A binder to this site on peptide deformylase from Hahella chejuensis faces mixed chemistry: hydrophobic side chains lie beside exposed backbone groups, with charged residues nearby. Covering such a surface means burying its nonpolar parts while replacing the hydrogen bonds that its polar parts make with water.

Target sequence: MSKLQILEFPDPRLRTVAKPVQTFDAALGQLIDDMFETMYEAPGIGLAATQVDVHKRIVVIDVSEDKSEPMVFINPDIEVLDGDPEEMQEGCLSVPGFYESVTRIPHVKIRAQDRNGESYEMEARGLLAVCLQHEVDHLNGKLYVDYLSNVKRTRIRKKLEKQHKMRA

Starting minibinder, 77 residues: DLSPEELKQLRQFIRVYMRPGELTVRDPGGRVRRVEVYRAEEVEDDDDDETVTYRVYYRVDGEERTETFTLPRYFIF

The predicted pose of the binder on its target:
């Protein structure tokens, strides 16, 4: 398994709408394994393929603290269900060093395929529901900073652009 | 006293909500109990901005208990 490079906001490749996975083969399995390794080492509790410059509809998530609950969502179809909106502090591997309040309804139904292409569905609440919405947003070219005020988003963008220039 | 598995469930509740509230916990034997968290407060201020320690005051079976958890300060989705 190898660590993948994570794209950082405002990289325009993060705005790419991912395409469905059509082939469920060993190369897909290797990509999924690399995504988990990348997520765990960063660390994060979720990662979308868009963030690693792969424009396929693939999400990996593990909300556990001990790497014991890995989940794979391929070609996900998410539906927000009834519930009260809740604020949660969100961070993102593609927006390093920033944490902001985002309001979401933490109750979803998701349909997806596993790594073998077999369909499944589940309901999720709480942290997992928020994480799923965050990751599926990535597949549609959307970042959590898009929910913030223009002032906050511009400040984050400018700070990250400055950091990137200092690395160069 | 809560079992290790029940404490894990309380820890997860605090990890997500970081506030008072009620939850149901289940031990390995299938026993189900209601836990009322009536106070939760940050108690340690350390140099590491990546963790926070919470003291949690809860009631279970009519008895008041206290527990301390060190948790990630933020979720990185």
């Amino acid at each position: 398994m190898s660590k993948l490079q994570i794209l950082e906001f405002p990289d325009p490749r993060l705005r790419t709408v991912a395409k469905p996975v059509q082939t469920f083969d060993a190369a897909l399995g290797q990509l999924i394994d690399d995504m988990f390794e990348t997520m765990y080492e960063a660390p994060g509790i979720g990662l979308a393929a868009t963030q690693v410059d792969v424009h396929k509809r693939i999400v990996v998530i593990d909300v556990s603290e001990d790497k014991s609950e890995p989940m794979v969502f391929i070609n996900p179809d998410i539906e927000v269900l009834d519930g009260d909106p809740e604020e949660m502090q969100e961070g993102c591997l593609s927006v390093p060093g920033f944490y902001e309040s985002v309001t979401r309804i933490p109750h979803v139904k998701i349909r997806a395929q596993d790594r073998n292409g077999e369909s499944y569905e589940m309901e999720a609440r709480g942290l997992l529901a928020v994480c799923l919405q965050h990751e599926v947003d990535h597949l549609n070219g959307k970042l959590y900073v898009d929910y913030l005020s223009n002032v906050k988003r511009t400040r984050i963008r400018k700070k990250l652009e400055k950091q990137h220039k200092m690395r160069a | 006293d809560l079992s290790p598995e029940e404490l894990k469930q309380l820890r997860q509740f605090i990890r997500v909500y970081m506030r008072p509230g009620e939850l149901t916990v289940r031990d390995p034997g299938g026993r189900v109990r209601r836990v009322e968290v009536y106070r939760a407060e940050e108690v340690e201020d350390d140099d590491d901005d990546e963790t926070v320690t919470y003291r949690v005051y809860y009631r279970v079976d009519g008895e008041e208990r206290t527990e301390t958890f060190t948790l990630p300060r933020y979720f990185i989705f």

All structures and effects on binding described here were computed by a predictive model, and none was measured.

Initially, the binder's first helix placed R11 and R15 in salt bridges with target E65, and V16 against target L127. Its C-terminal tail, Y74 to F77, made nonpolar contacts and paired its backbone with target I45 and G91. Each trial modified the best design so far, termed the baseline.

## Trial 1: position 76

I76Q was predicted to improve binding greatly. Isoleucine had rested against target G44, C92 and L93. Glutamine kept the L93 contact and the backbone bond to target I45, and added hydrogen bonds to target Y99 and the C92 backbone, suggesting that an amide satisfied polar groups that a hydrocarbon could not. Binder V16, Y17 and R19 also gained interactions with target L127, R125 and E86, respectively. The swap entered the baseline.

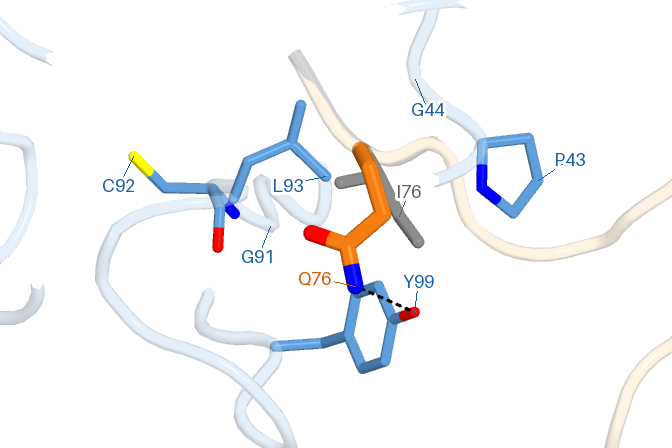
I76Q, with the old side chain gray, the new one orange, and target residues including C92, L93 and Y99 blue. These views use one predicted model apiece and draw its polar contacts as dashes; only those that persist from model to model count as bonds in the text.

## Trial 2: positions 74, 75 and 77

Y74N/F75Q/F77E scored far below the baseline. Binder Y74 had contacted target Q89 and Y99, F75 had covered target I45 and L127, and F77 had sat among target M88, E90, L127, V130 and H134. The variant could not be placed reliably. Loss of aromatic packing was a plausible cause, though no single swap could be blamed.

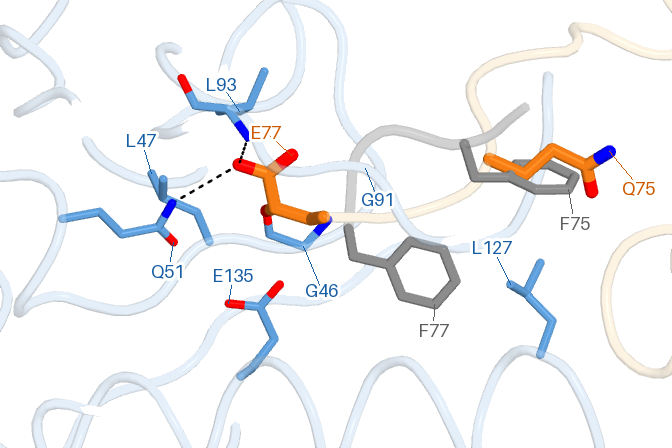
F75Q/F77E near target G91, L93, L127 and E135.

## Trial 3: positions 15, 16 and 77

R15K/V16W/F77L was expected to reduce affinity sharply. Binder R15 had engaged both target E65 and the V63 backbone, a double role less suited to lysine. Tryptophan added bulk beside target L127, while leucine removed the terminal ring. Without a dependable bound model, these possible costs remained unresolved.

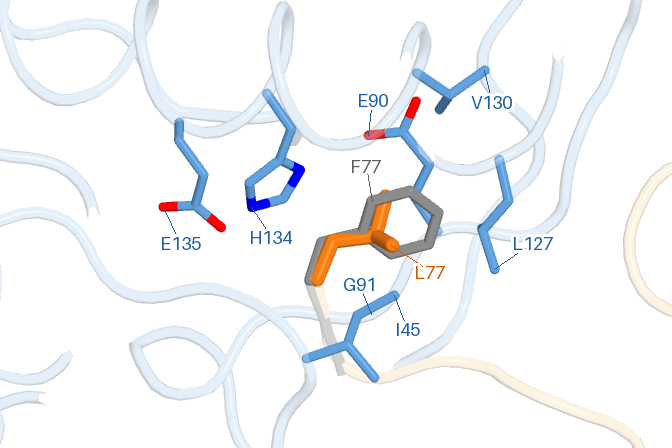
F77L among target I45, L127, V130 and H134.

## Trial 4: position 76

Q76V was inferior by the score. Valine touched target G44, C92, L93 and Y99 and kept the backbone bond to I45, but could not reproduce glutamine's side-chain hydrogen bonds, which probably explained the decline. Binder R11 also lost its packing against target E65.

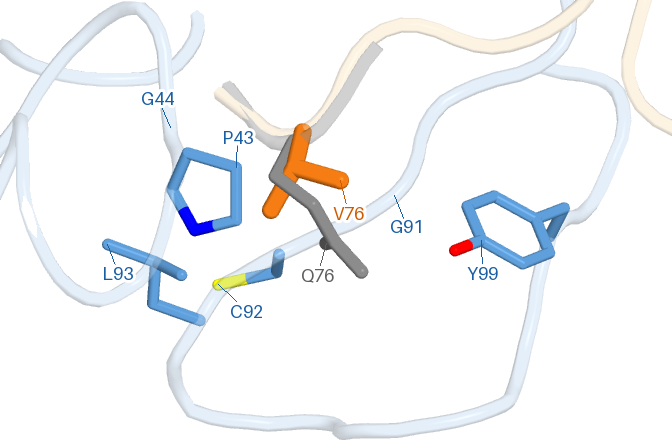
Q76V beside target G44, C92, L93 and Y99.

## Trial 5: positions 19, 71 and 74

R19M/L71I/Y74D was predicted to be strongly deleterious, and its binding mode was uncertain. The swaps removed the charge that paired with target E86 and the ring that lay against target Q89 and Y99. Either loss seemed a likelier cause than the change at binder L71, which had only grazed target E65.

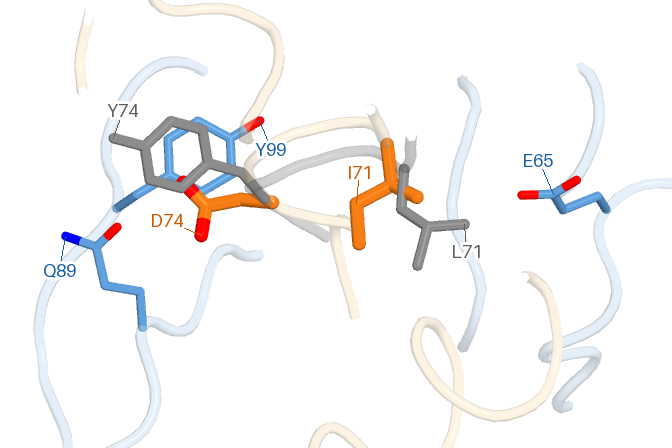
L71I/Y74D with target E65, Q89 and Y99.

## Trial 6: position 11

R11W was predicted to impair binding severely. Tryptophan still lay against target E65 but could not form arginine's salt bridge, and binder R15 lost its own bridge to that glutamate. Contact alone apparently could not replace charge pairing.

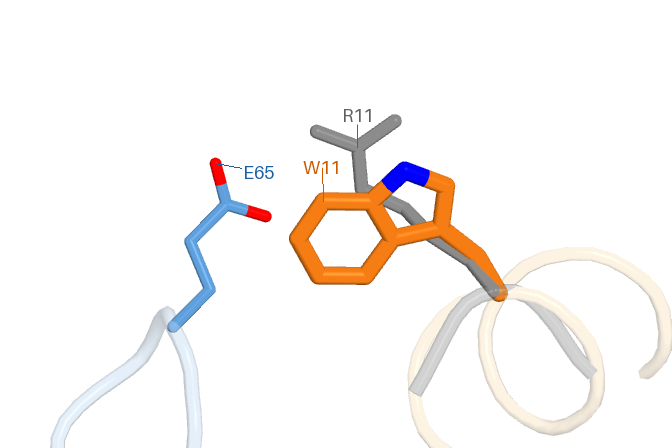
R11W beside target E65.

## Trial 7: position 76

Q76N was predicted to be roughly neutral. The shorter amide kept the hydrogen bond to target Y99 and bonded to the backbone of target P43 instead of C92. Binder R11 lost its packing on target E65, as in trial 4, so valine's deficit more likely reflected its missing polar group. Glutamine stayed in the baseline.

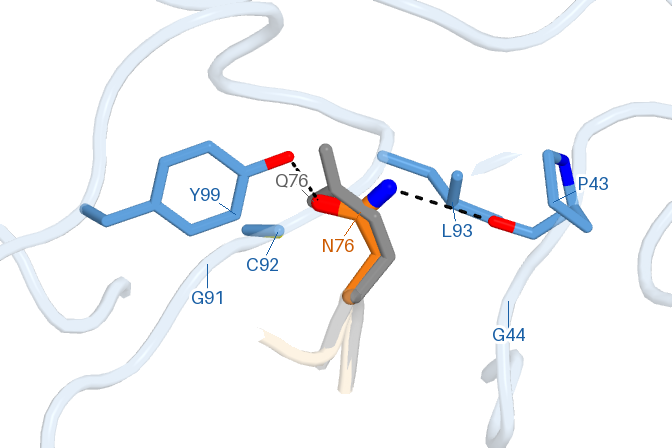
Q76N near target P43, C92, L93 and Y99.

## Trial 8: positions 11, 12 and 17

R11F/Q12N/Y17H was far inferior by the score and yielded no reliable complex. Binder R11, Q12 and Y17 had contacted target E65, S64 and R125, respectively. Losing the R11 charge offered an explanation consistent with trial 6, but the other swaps may have contributed.

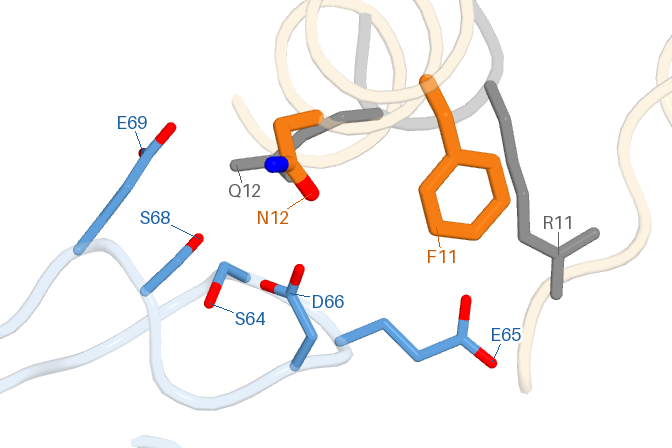
R11F/Q12N near target S64, E65 and D66.

## Trial 9: positions 16, 18 and 19

V16Q/M18T/R19K was expected to enhance affinity. Glutamine retained the backbone bond to target L127 and also reached target V63, while lysine preserved the salt bridge to target E86. Binder position 18 had no stable contact before or after, and R11 lost its packing on target E65. The V63 contact may have helped, but its effect was not isolated. All three swaps were carried forward.

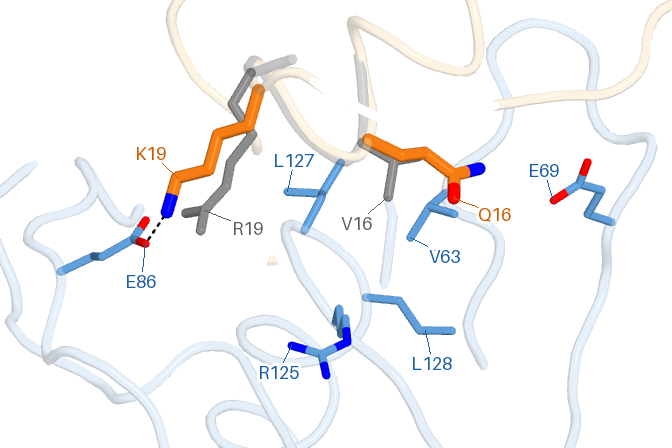
V16Q/R19K with target V63, E69, E86 and L127.

## Trial 10: position 49

D49P scored about level with the baseline and was not retained. Neither residue made lasting contact with the target, and this binder loop apparently tolerated proline's restricted backbone.

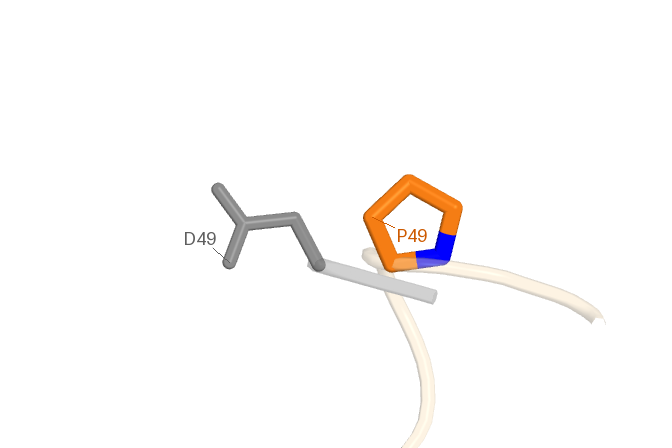
D49P, with no target residue close enough to be drawn.

## Trial 11: positions 15, 74 and 77

For R15E/Y74W/F77Y, a large loss of affinity was predicted, with no trustworthy placement of the binder. Glutamate might have repelled target E65, the former partner of R15. Tryptophan enlarged the ring beside target Y99, and tyrosine added a hydroxyl where F77 had occupied a largely nonpolar pocket including target I45, L127 and V130. Any of these could have contributed.

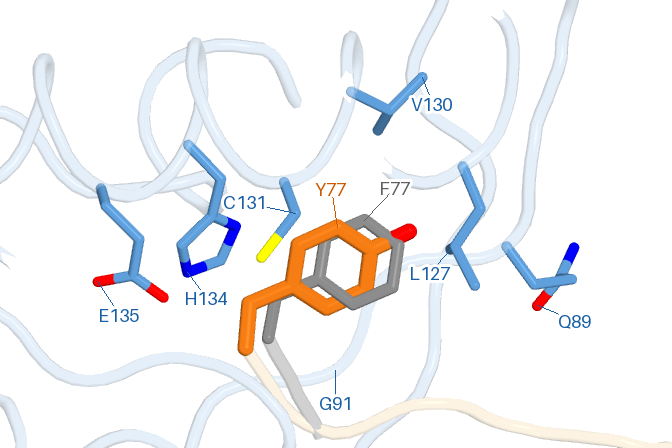
F77Y among target L127, V130, C131 and H134.

## Trial 12: position 17

Y17F was expected to leave affinity essentially unchanged. Phenylalanine maintained the contact with target R125 and also touched G126, suggesting that the hydroxyl contributed little. The baseline kept tyrosine.

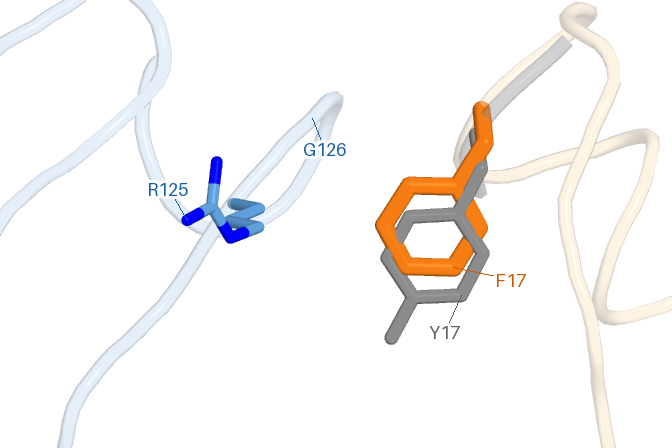
Y17F beside target R125 and G126.

## Trial 13: positions 16, 40 and 76

Q16T/A40V/Q76I scored far below the baseline. Threonine lost the contact with target V63, and isoleucine gave up the hydrogen bonds to target C92 and Y99. Binder position 40 had no persistent target contact in either form. Trial 1 implicated Q76I, although its share here was not separated.

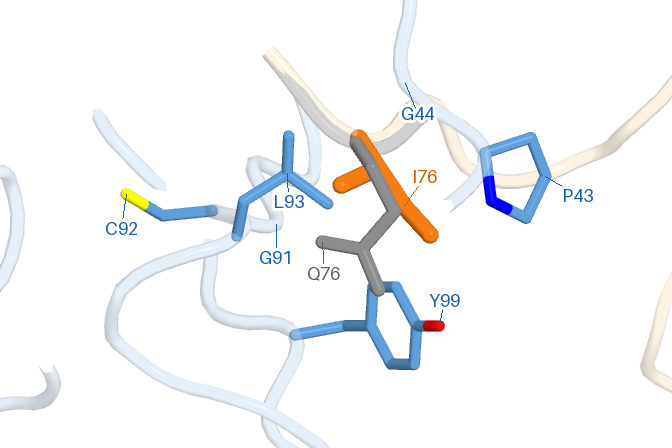
Q76I near target G44, C92, L93 and Y99.

## Trial 14: position 16

Q16R was predicted to be beneficial. Arginine exchanged packing on target V63 for a salt bridge with target E69, keeping the backbone bond to L127. Its length and positive charge probably suited this acidic edge of the site. R16 joined the baseline.

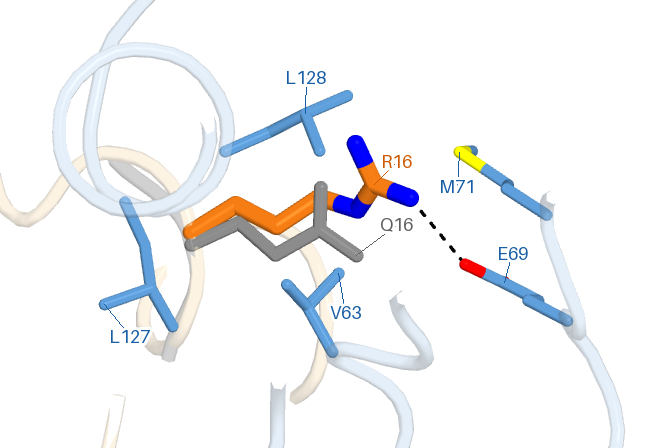
Q16R with target V63, E69 and L127.

## Trial 15: positions 16, 76 and 77

R16L/Q76I/F77M was predicted to impair binding. Leucine contacted target V63 and L127 but forfeited the E69 bridge, and isoleucine again lacked the amide's hydrogen bonds. Methionine stayed in the terminal pocket, gaining target C131 but losing M88 and L127. The added contacts, including renewed packing of binder R11 on target E65, apparently did not offset the combined losses.

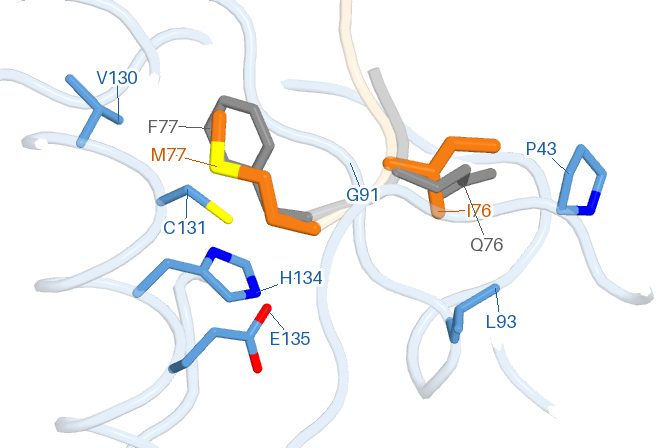
Q76I/F77M near target L93, V130, C131 and H134.

## Trial 16: position 16

R16V was expected to reduce affinity. Valine kept the backbone bond to target L127 but lost the E69 salt bridge. Binder R11 gained packing on target E65, and binder Q12 gained contacts with target V63 and S64, so the decline supported a real contribution from the lost charge pair within the model.

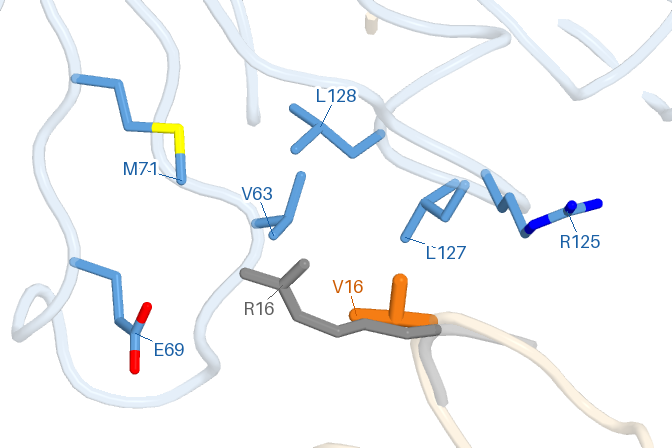
R16V beside target V63, E69 and L127.

## The resulting design

The best design came from trial 14. It carried V16R/M18T/R19K/I76Q, scored far above the start, and had a confidently predicted interface.

Final sequence: DLSPEELKQLRQFIRRYTKPGELTVRDPGGRVRRVEVYRAEEVEDDDDDETVTYRVYYRVDGEERTETFTLPRYFQF

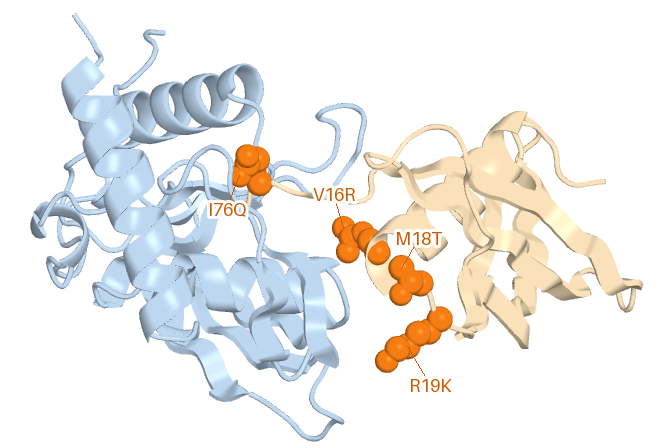
The final complex, with the target pale blue, the binder pale orange, and side chains that differ from the start as orange spheres.

The predictions favored a binder tail that paired its backbone with target I45 and G91 and carried an amide, glutamine or asparagine, at position 76 to bond with target Y99 and nearby backbone. Binder Y74, F75 and F77 supplied the surrounding aromatic packing, although they were only ever changed alongside other residues.

Elsewhere, the predictions favored positive side chains facing the target's acids: binder R11 and R15 at target E65, binder R16 at target E69, and lysine or arginine at binder position 19 for target E86. Binder K8 also paired with target D66 but was never varied, and binder position 17 accepted tyrosine or phenylalanine against target R125. The modelled outcomes argued against trading these salt bridges for hydrophobic contact, placing branched hydrocarbons at position 76, or making the aromatic tail polar or acidic.